Engineer: How does a helical minibinder grip a surface where charged and polar side chains leave only small patches for nonpolar packing? The target is a helix-turn-helix protein from Butyrivibrio.

The target sequence is MADTPLTKQLRMLRKRHHYTQKKVSDYIGTTRANYSHYETGITIPSNDILNKLSILYEVPLMHLIKLSAVSKKEELEKLKQGGFDGLFIDNPMSSSLDPLYLEFINNCPEMSDRELKEWMEPEDLELIYYYHQLSPQNKNMATEMVRLIVRNNRNTNE

The 76-residue starting binder is SLLERLIRLLRRKEREYERLEREYEELARELEESPDDEEIQEEIFERLIGLDDALDRIAVQMRKIAILIALIARNQ

This is the structural model for those sequences.
Amino acid sequence: MADTPLTKQLRMLRKRHHYTQKKVSDYIGTTRANYSHYETGITIPSNDILNKLSILYEVPLMHLIKLSAVSKKEELEKLKQGGFDGLFIDNPMSSSLDPLYLEFINNCPEMSDRELKEWMEPEDLELIYYYHQLSPQNKNMATEMVRLIVRNNRNTNE
Amino acid sequence: SLLERLIRLLRRKEREYERLEREYEELARELEESPDDEEIQEEIFERLIGLDDALDRIAVQMRKIAILIALIARNQ
């Protein structure tokens, strides 16, 4: 899941009104967990739910409907860029995944713990450790640098 | 296998979510039963807000793990 314009707005409005998720869910007639799914983007709220939220948060219904439509369009565009089967992973590479990486994921066999250890070296863990400390922009830059190095190695070995 | 490790991680996240959700429900009940002291009510309210955020983070983590599991499984 990624934050969308709708999820950000719903969370901001709830906190601005000093409501818990339980208070909002009680008002709209659902469980706290179901309301949480609206704020995290796991579930898209119906127009009936948006109407109840617009009344509770004192904002125009059309504002929330427009944000929902924009959010749906953004999610669809990410699916078109990130996946061949329509499933999508929210990770640093999700919106512009390399075709070679997608081929790896599609063909990755089931591995035993021994096979996984042989495939992953201690240096891989060190790289992952530093990678997670990077900003999103620098994660993209690091990935592009590695991709370029891989291409150069292939050309040199020919 | 990587798939088995991801499934175990998902199960661990599910248990953590359930524990926090029970804590949330207990605090919500305490808030309803503590009618007359605004300082106590505000303290409980702030704890509920924190749990809202923590539960949301775990829910997102579980969904990311579930999606990764589905992608890996389709290569079988």
């Amino acid at each position: 899941m990624a934050d969308t314009p709708l999820t950000k707005q719903l969370r901001m409005l709830r906190k601005r009104h000093h409501y818990t998720q339980k208070k909002v869910s009680d008002y709209i007639g659902t469980t706290r967990a179901n309301y949480s799914h609206y704020e995290t983007g796991i579930t898209i709220p119906s127009n009936d739910i948006l109407n109840k939220l617009s009344i509770l948060y004192e904002v125009p219904l059309m504002h929330l409907i427009k944000l929902s439509a924009v959010s749906k369009k953004e999610e669809l565009e990410k699916l078109k860029q990130g996946g061949f089967d329509g499933l999508f992973i929210d990770n640093p590479m999700s919106s512009s995944l390399d075709p070679l990486y997608l081929e790896f994921i599609n063909n990755c066999p089931e591995m035993s713990d021994r096979e996984l250890k042989e495939w992953m070296e201690p240096e891989d863990l060190e790289l992952i450790y530093y990678y997670h400390q990077l900003s999103p922009q620098n994660k993209n830059m690091a990935t592009e640098m590695v991709r370029l190095i891989v291409r150069n190695n292939r050309n040199t070995n020919e | 296998s990587l798939l088995e490790r991801l499934i175990r991680l998902l199960r661990r996240k599910e248990r953590e979510y359930e524990r926090l959700e029970r804590e949330y429900e207990e605090l919500a009940r305490e808030l309803e039963e503590s009618p007359d002291d605004e300082e106590i009510q505000e303290e409980i309210f702030e704890r509920l807000i924190g749990l809202d955020d923590a539960l949301d983070r775990i829910a997102v983590q579980m969904r990311k793990i579930a999606i990764l599991i589905a992608l890996i499984a389709r290569n079988q």

Analyst: It has to combine packing with hydrogen bonds and charge pairing. The structures and binding outcomes here are all computed, and none is measured. Each variant is compared with the template, meaning the best design so far.

Engineer: Does the binder bind better with Y24->S and N75->V?

Analyst: No, it is predicted to be far worse, with no reliable pose. In helix 1, binder Y24 packs against target K22 and R32 and hydrogen-bonds to the K22 backbone, while binder N75 has no stable contact. Losing the ring is the likelier cause, though neither mutation is isolated.

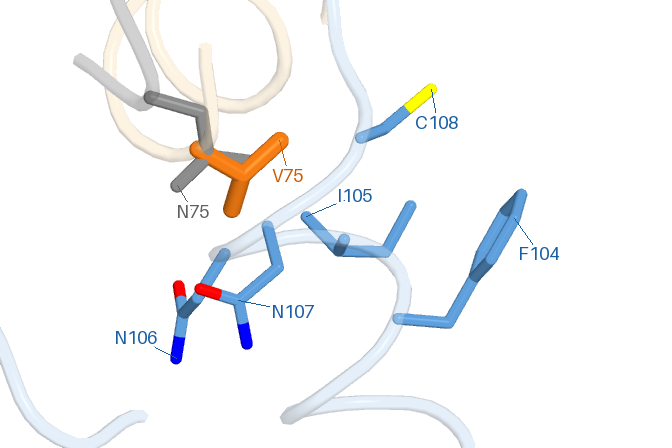
N75->V near target F104 to C108, with the old side chain gray, the new one orange and target residues blue. Here and below, any dashes link polar atoms that lie close in one sampled model; the description keeps to bonds found in a majority of the models.

Engineer: What is the effect of S1->E, L55->Y, R74->G and N75->E?

Analyst: Strongly negative in the prediction, and the complex becomes uncertain. Of these binder residues, only L55 in helix 2 has a steady contact, lying against target R32. Tyrosine may crowd that spot, or glycine may weaken the helix.

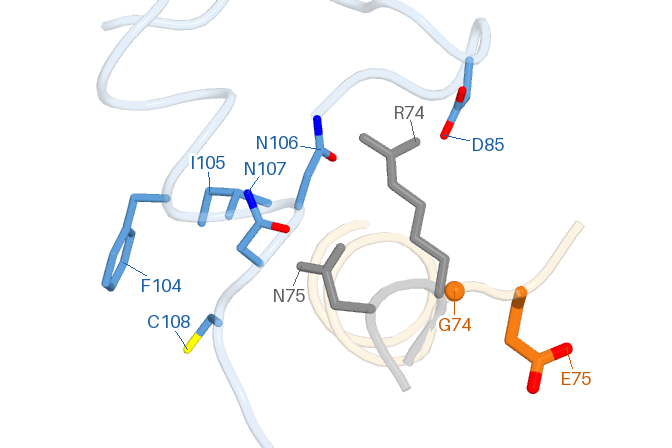
N75->E and R74->G, with target D85 and F104 to C108.

Engineer: Is R5->M likely to gain or lose affinity?

Analyst: Likely to lose it, and no dependable pose emerges. Binder R5 in helix 1 has no lasting target contact, so the contacts do not explain this.

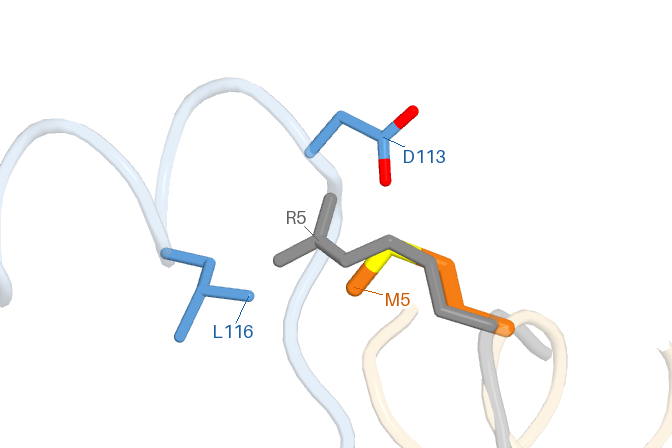
R5->M, with target D113 and L116.

Engineer: Do Y24->H and F45->M improve binding?

Analyst: No, predicted binding is far worse and the placement is unreliable. Histidine shortens the side chain reaching target K22 and R32, while methionine replaces a helix 2 ring resting on target H18, Y19 and T20. Either change could matter.

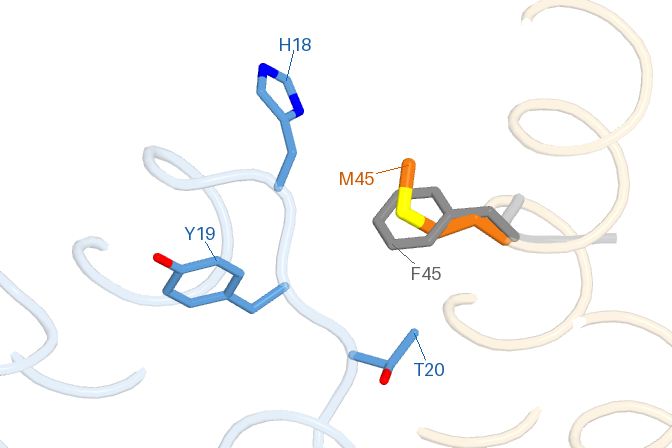
F45->M, with target H18, Y19 and T20.

Engineer: What does D52->E do to binding?

Analyst: The predicted effect is strongly positive, and this becomes the template. In helix 2, glutamate keeps aspartate's salt bridge to target R14, along with its packing and backbone hydrogen bond at target Q21, and adds packing against target T20. The pose shifts, and binder E42 gains a hydrogen bond to target H18. The extra methylene plausibly lets the same charge sit more comfortably.

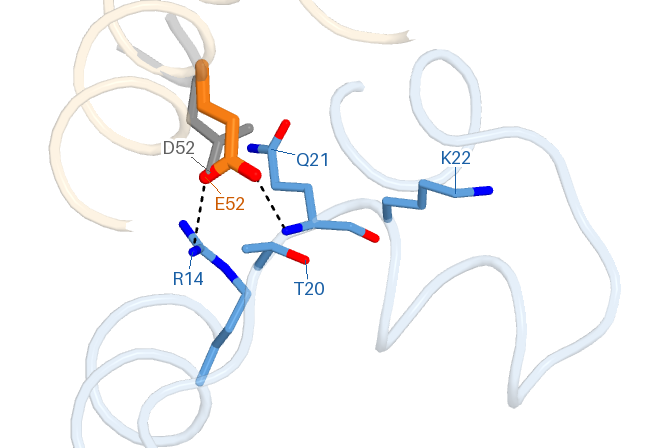
D52->E, with target R14, T20, Q21 and K22.

Engineer: Should L48->I with L55->R gain or lose affinity?

Analyst: It is expected to lose a great deal, with no trustworthy pose. The binder's leucines meet target T20 and R32, respectively. Arginine could repel target R32, and isoleucine's branching near the backbone could disturb the packing at target T20.

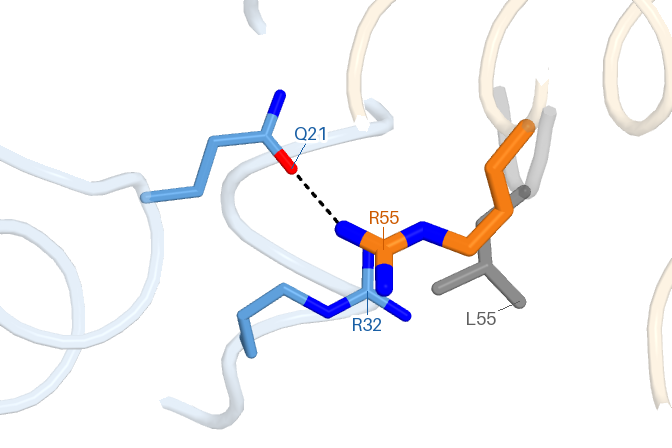
L55->R, with target Q21 and R32.

Engineer: Is binding better with R12->H, L48->V, R63->Y and K64->G?

Analyst: No, it is modelled as worse, in a different pose. Binder V48 still meets target T20, binder Y63 keeps target I42 and adds M1, and binder position 12 stays out of contact. Glycine loses K64's packing and backbone hydrogen bond at target L87, which may contribute.

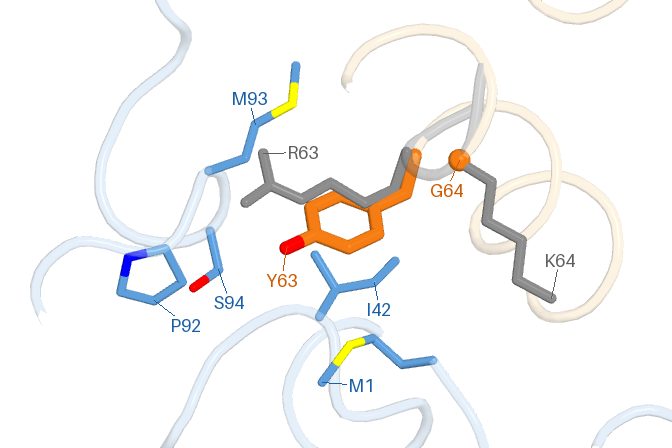
R63->Y and K64->G, with target M1, I42 and P92 to S94.

Engineer: What is the effect of Y17->W, E42->Q, A59->W and K64->I?

Analyst: Strongly negative as computed, leaving the pose in doubt. The mutations alter hydrogen-bond partners of target R32, H18 and L87, and put tryptophan where binder A59 just grazes target I42. Crowding is plausible, but no single cause can be assigned.

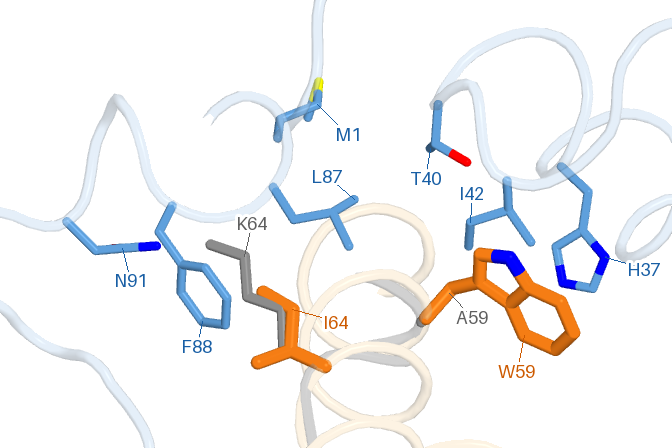
K64->I and A59->W, with target M1, T40, I42 and L87.

Engineer: Is Y17->E likely to raise or lower affinity?

Analyst: Likely neither; predicted affinity holds and the template stays. This helix 1 position loses its hydrogen bond to target R32, and glutamate forms no steady salt bridge in return. The bond seems dispensable, though the shifted pose may compensate by separating binder E32 from the similarly charged target D26.

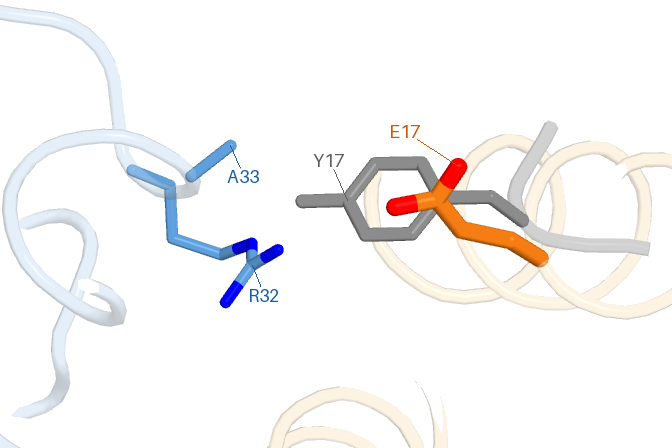
Y17->E, with target R32 and A33.

Engineer: Do L55->Y, D56->N, K64->V and I67->W give better binding?

Analyst: No, the prediction is far worse, without a credible pose. Binder D56 hydrogen-bonds to target Q21 and S36. Asparagine removes its like-charge pairing with target E39 but may upset those bonds. The other mutations change residues packed against target R32 and L87, so the cause is unresolved.

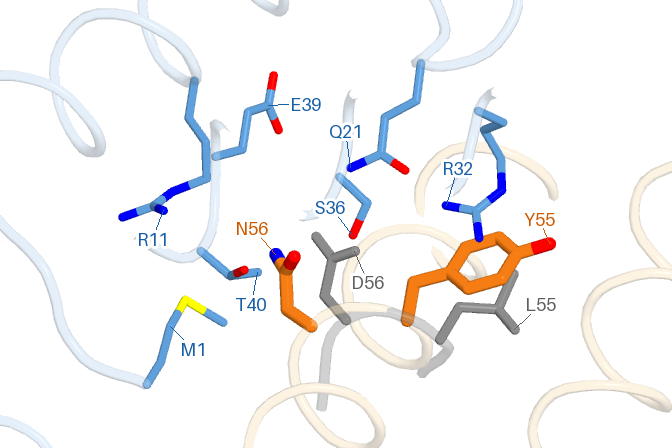
D56->N and L55->Y, with target Q21, R32, S36, E39 and T40.

Engineer: How does E52->K affect binding?

Analyst: Very negatively in the prediction, and the binder has no settled placement. Lysine puts a positive charge where glutamate pairs with target R14, presumably turning attraction into repulsion. Taken with aspartate's result, this suggests that both negative charge and reach matter here.

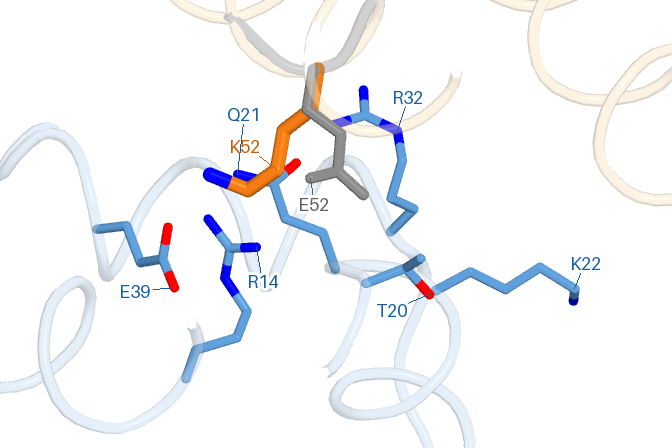
E52->K, with target R14, T20 and Q21.

Engineer: Would F45->Y with I49->M gain or lose affinity?

Analyst: A gain is predicted, and both enter the template. Binder I49 only brushes target R14 and Y19, whereas methionine settles against target T20. Binder Y45 keeps packing with target H18 and T20 but not Y19. As the pose shifts, binder L48 and E52 come off target T20. Flexible methionine may cover that threonine well, but the gain belongs to the pair.

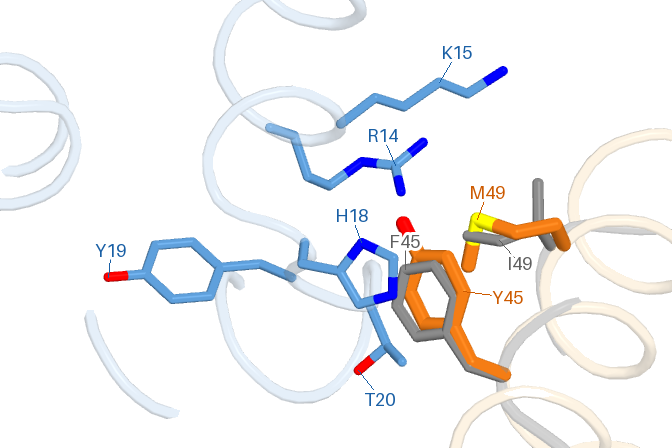
F45->Y and I49->M, with target R14, H18, Y19 and T20.

Engineer: Does L31->Y make it bind better?

Analyst: No, predicted binding is about the same, so leucine stays. In helix 1, tyrosine turns a glancing touch on target T20 into packing, but an added contact need not bring a net benefit.

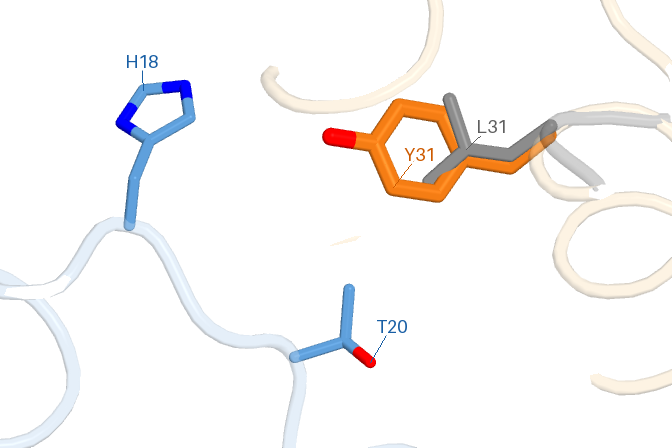
L31->Y, with target H18 and T20.

Engineer: What is the effect of E42->D and Y45->D?

Analyst: Strongly negative, as modelled. Both positions lose target H18, although binder D45 still meets target T20 and forms a salt bridge with target K23. The shifted pose also breaks binder E21's bridge to target R32 and binder Y24's hold on target K22. The new contacts apparently cannot repay those losses.

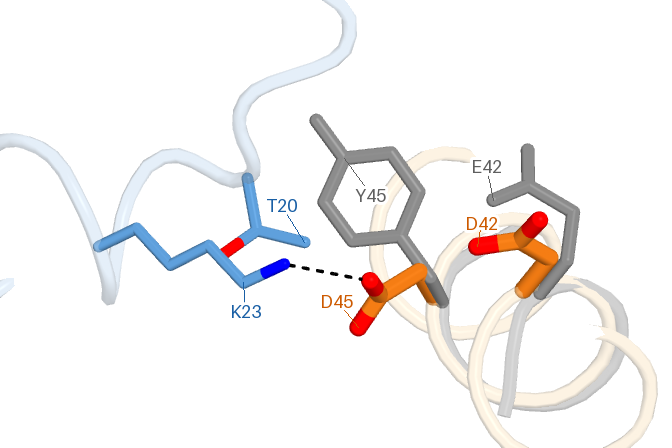
Y45->D and E42->D, with target T20 and K23.

Engineer: Is R47->E likely to gain or lose affinity?

Analyst: Affinity is expected to hold, and the template is unchanged. Neither side chain at this helix 2 position makes steady target contact, which probably explains why the charge reversal is tolerated.

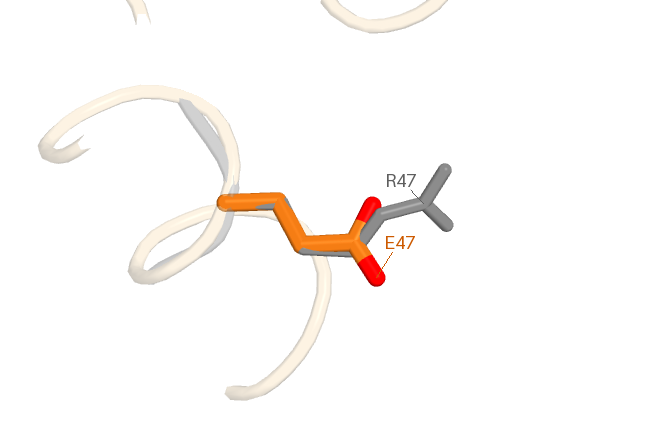
R47->E, with no target residue close enough to draw.

Engineer: Does binding improve with L2->R, E18->R, E21->D and R63->H?

Analyst: Yes, it is predicted to improve, and all four join the template. Binder D21 keeps the salt bridge to target R32, and binder H63 keeps target I42 while releasing M1. Binder positions 2 and 18 remain out of contact. The pose shifts, taking binder L55 off target R32 and binder E32 away from target D26. Less repulsion between those acids may help, but no mutation can be credited alone.

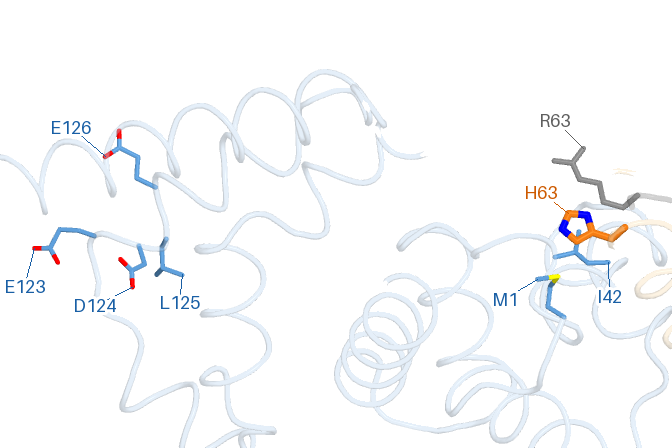
R63->H, with target M1, I42 and E123 to E126.

Engineer: What do L31->Y and K64->I do to binding?

Analyst: The computed effect is negative, so neither is kept. Binder Y31 again lies against target T20. Isoleucine gives up K64's packing with target M1 and only skims target L100 and E103, while binder E32 returns near target D26. L31->Y alone is neutral on an earlier template, which points toward K64->I without proving it.

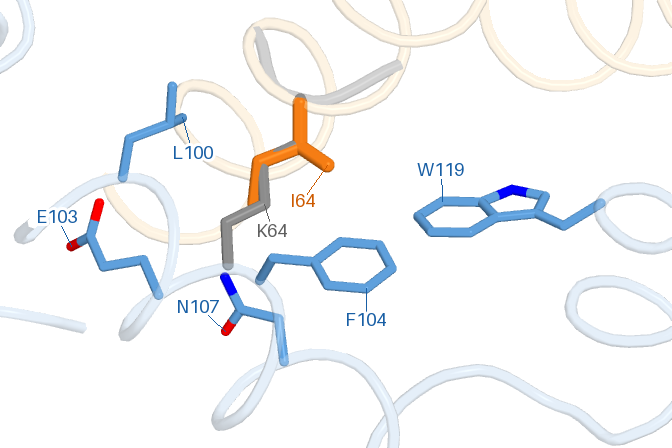
K64->I, with target L100, E103 and F104.

Engineer: Which design is best overall?

Analyst: The one carrying L2->R, E18->R, E21->D, F45->Y, I49->M, D52->E and R63->H. It is predicted to bind far better than the start, with a confidently modelled interface.

Its sequence is SRLERLIRLLRRKEREYRRLDREYEELARELEESPDDEEIQEEIYERLMGLEDALDRIAVQMHKIAILIALIARNQ

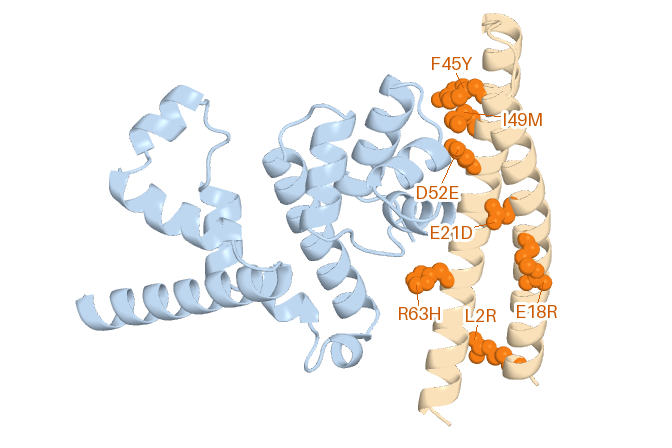
The final complex, with the target pale blue, the binder pale orange and side chains that differ from the start as orange spheres.

Engineer: What does this target want from a binder?

Analyst: The predictions most clearly favor glutamate at binder position 52, reaching target R14 and the Q21 backbone. Nearby, they favor tyrosine at 45 together with methionine at 49 over target H18 and T20, with binder E42 hydrogen-bonding to that histidine.

Support for the rest comes from combined mutations. On the binder, it favors tyrosine at 24 against target K22 and R32, an acid at 21 for target R32, aspartate at 56 for target Q21 and S36, and lysine at 64. Binder V60 and H63 supply packing against target T40 and I42, while binder positions 17, 31 and 47 each tolerate the single mutation tried.

The predictions argue against lysine at binder position 52. Less conclusively, they also disfavor replacing Y24, L55 or K64, or giving up the aromatic ring at 45.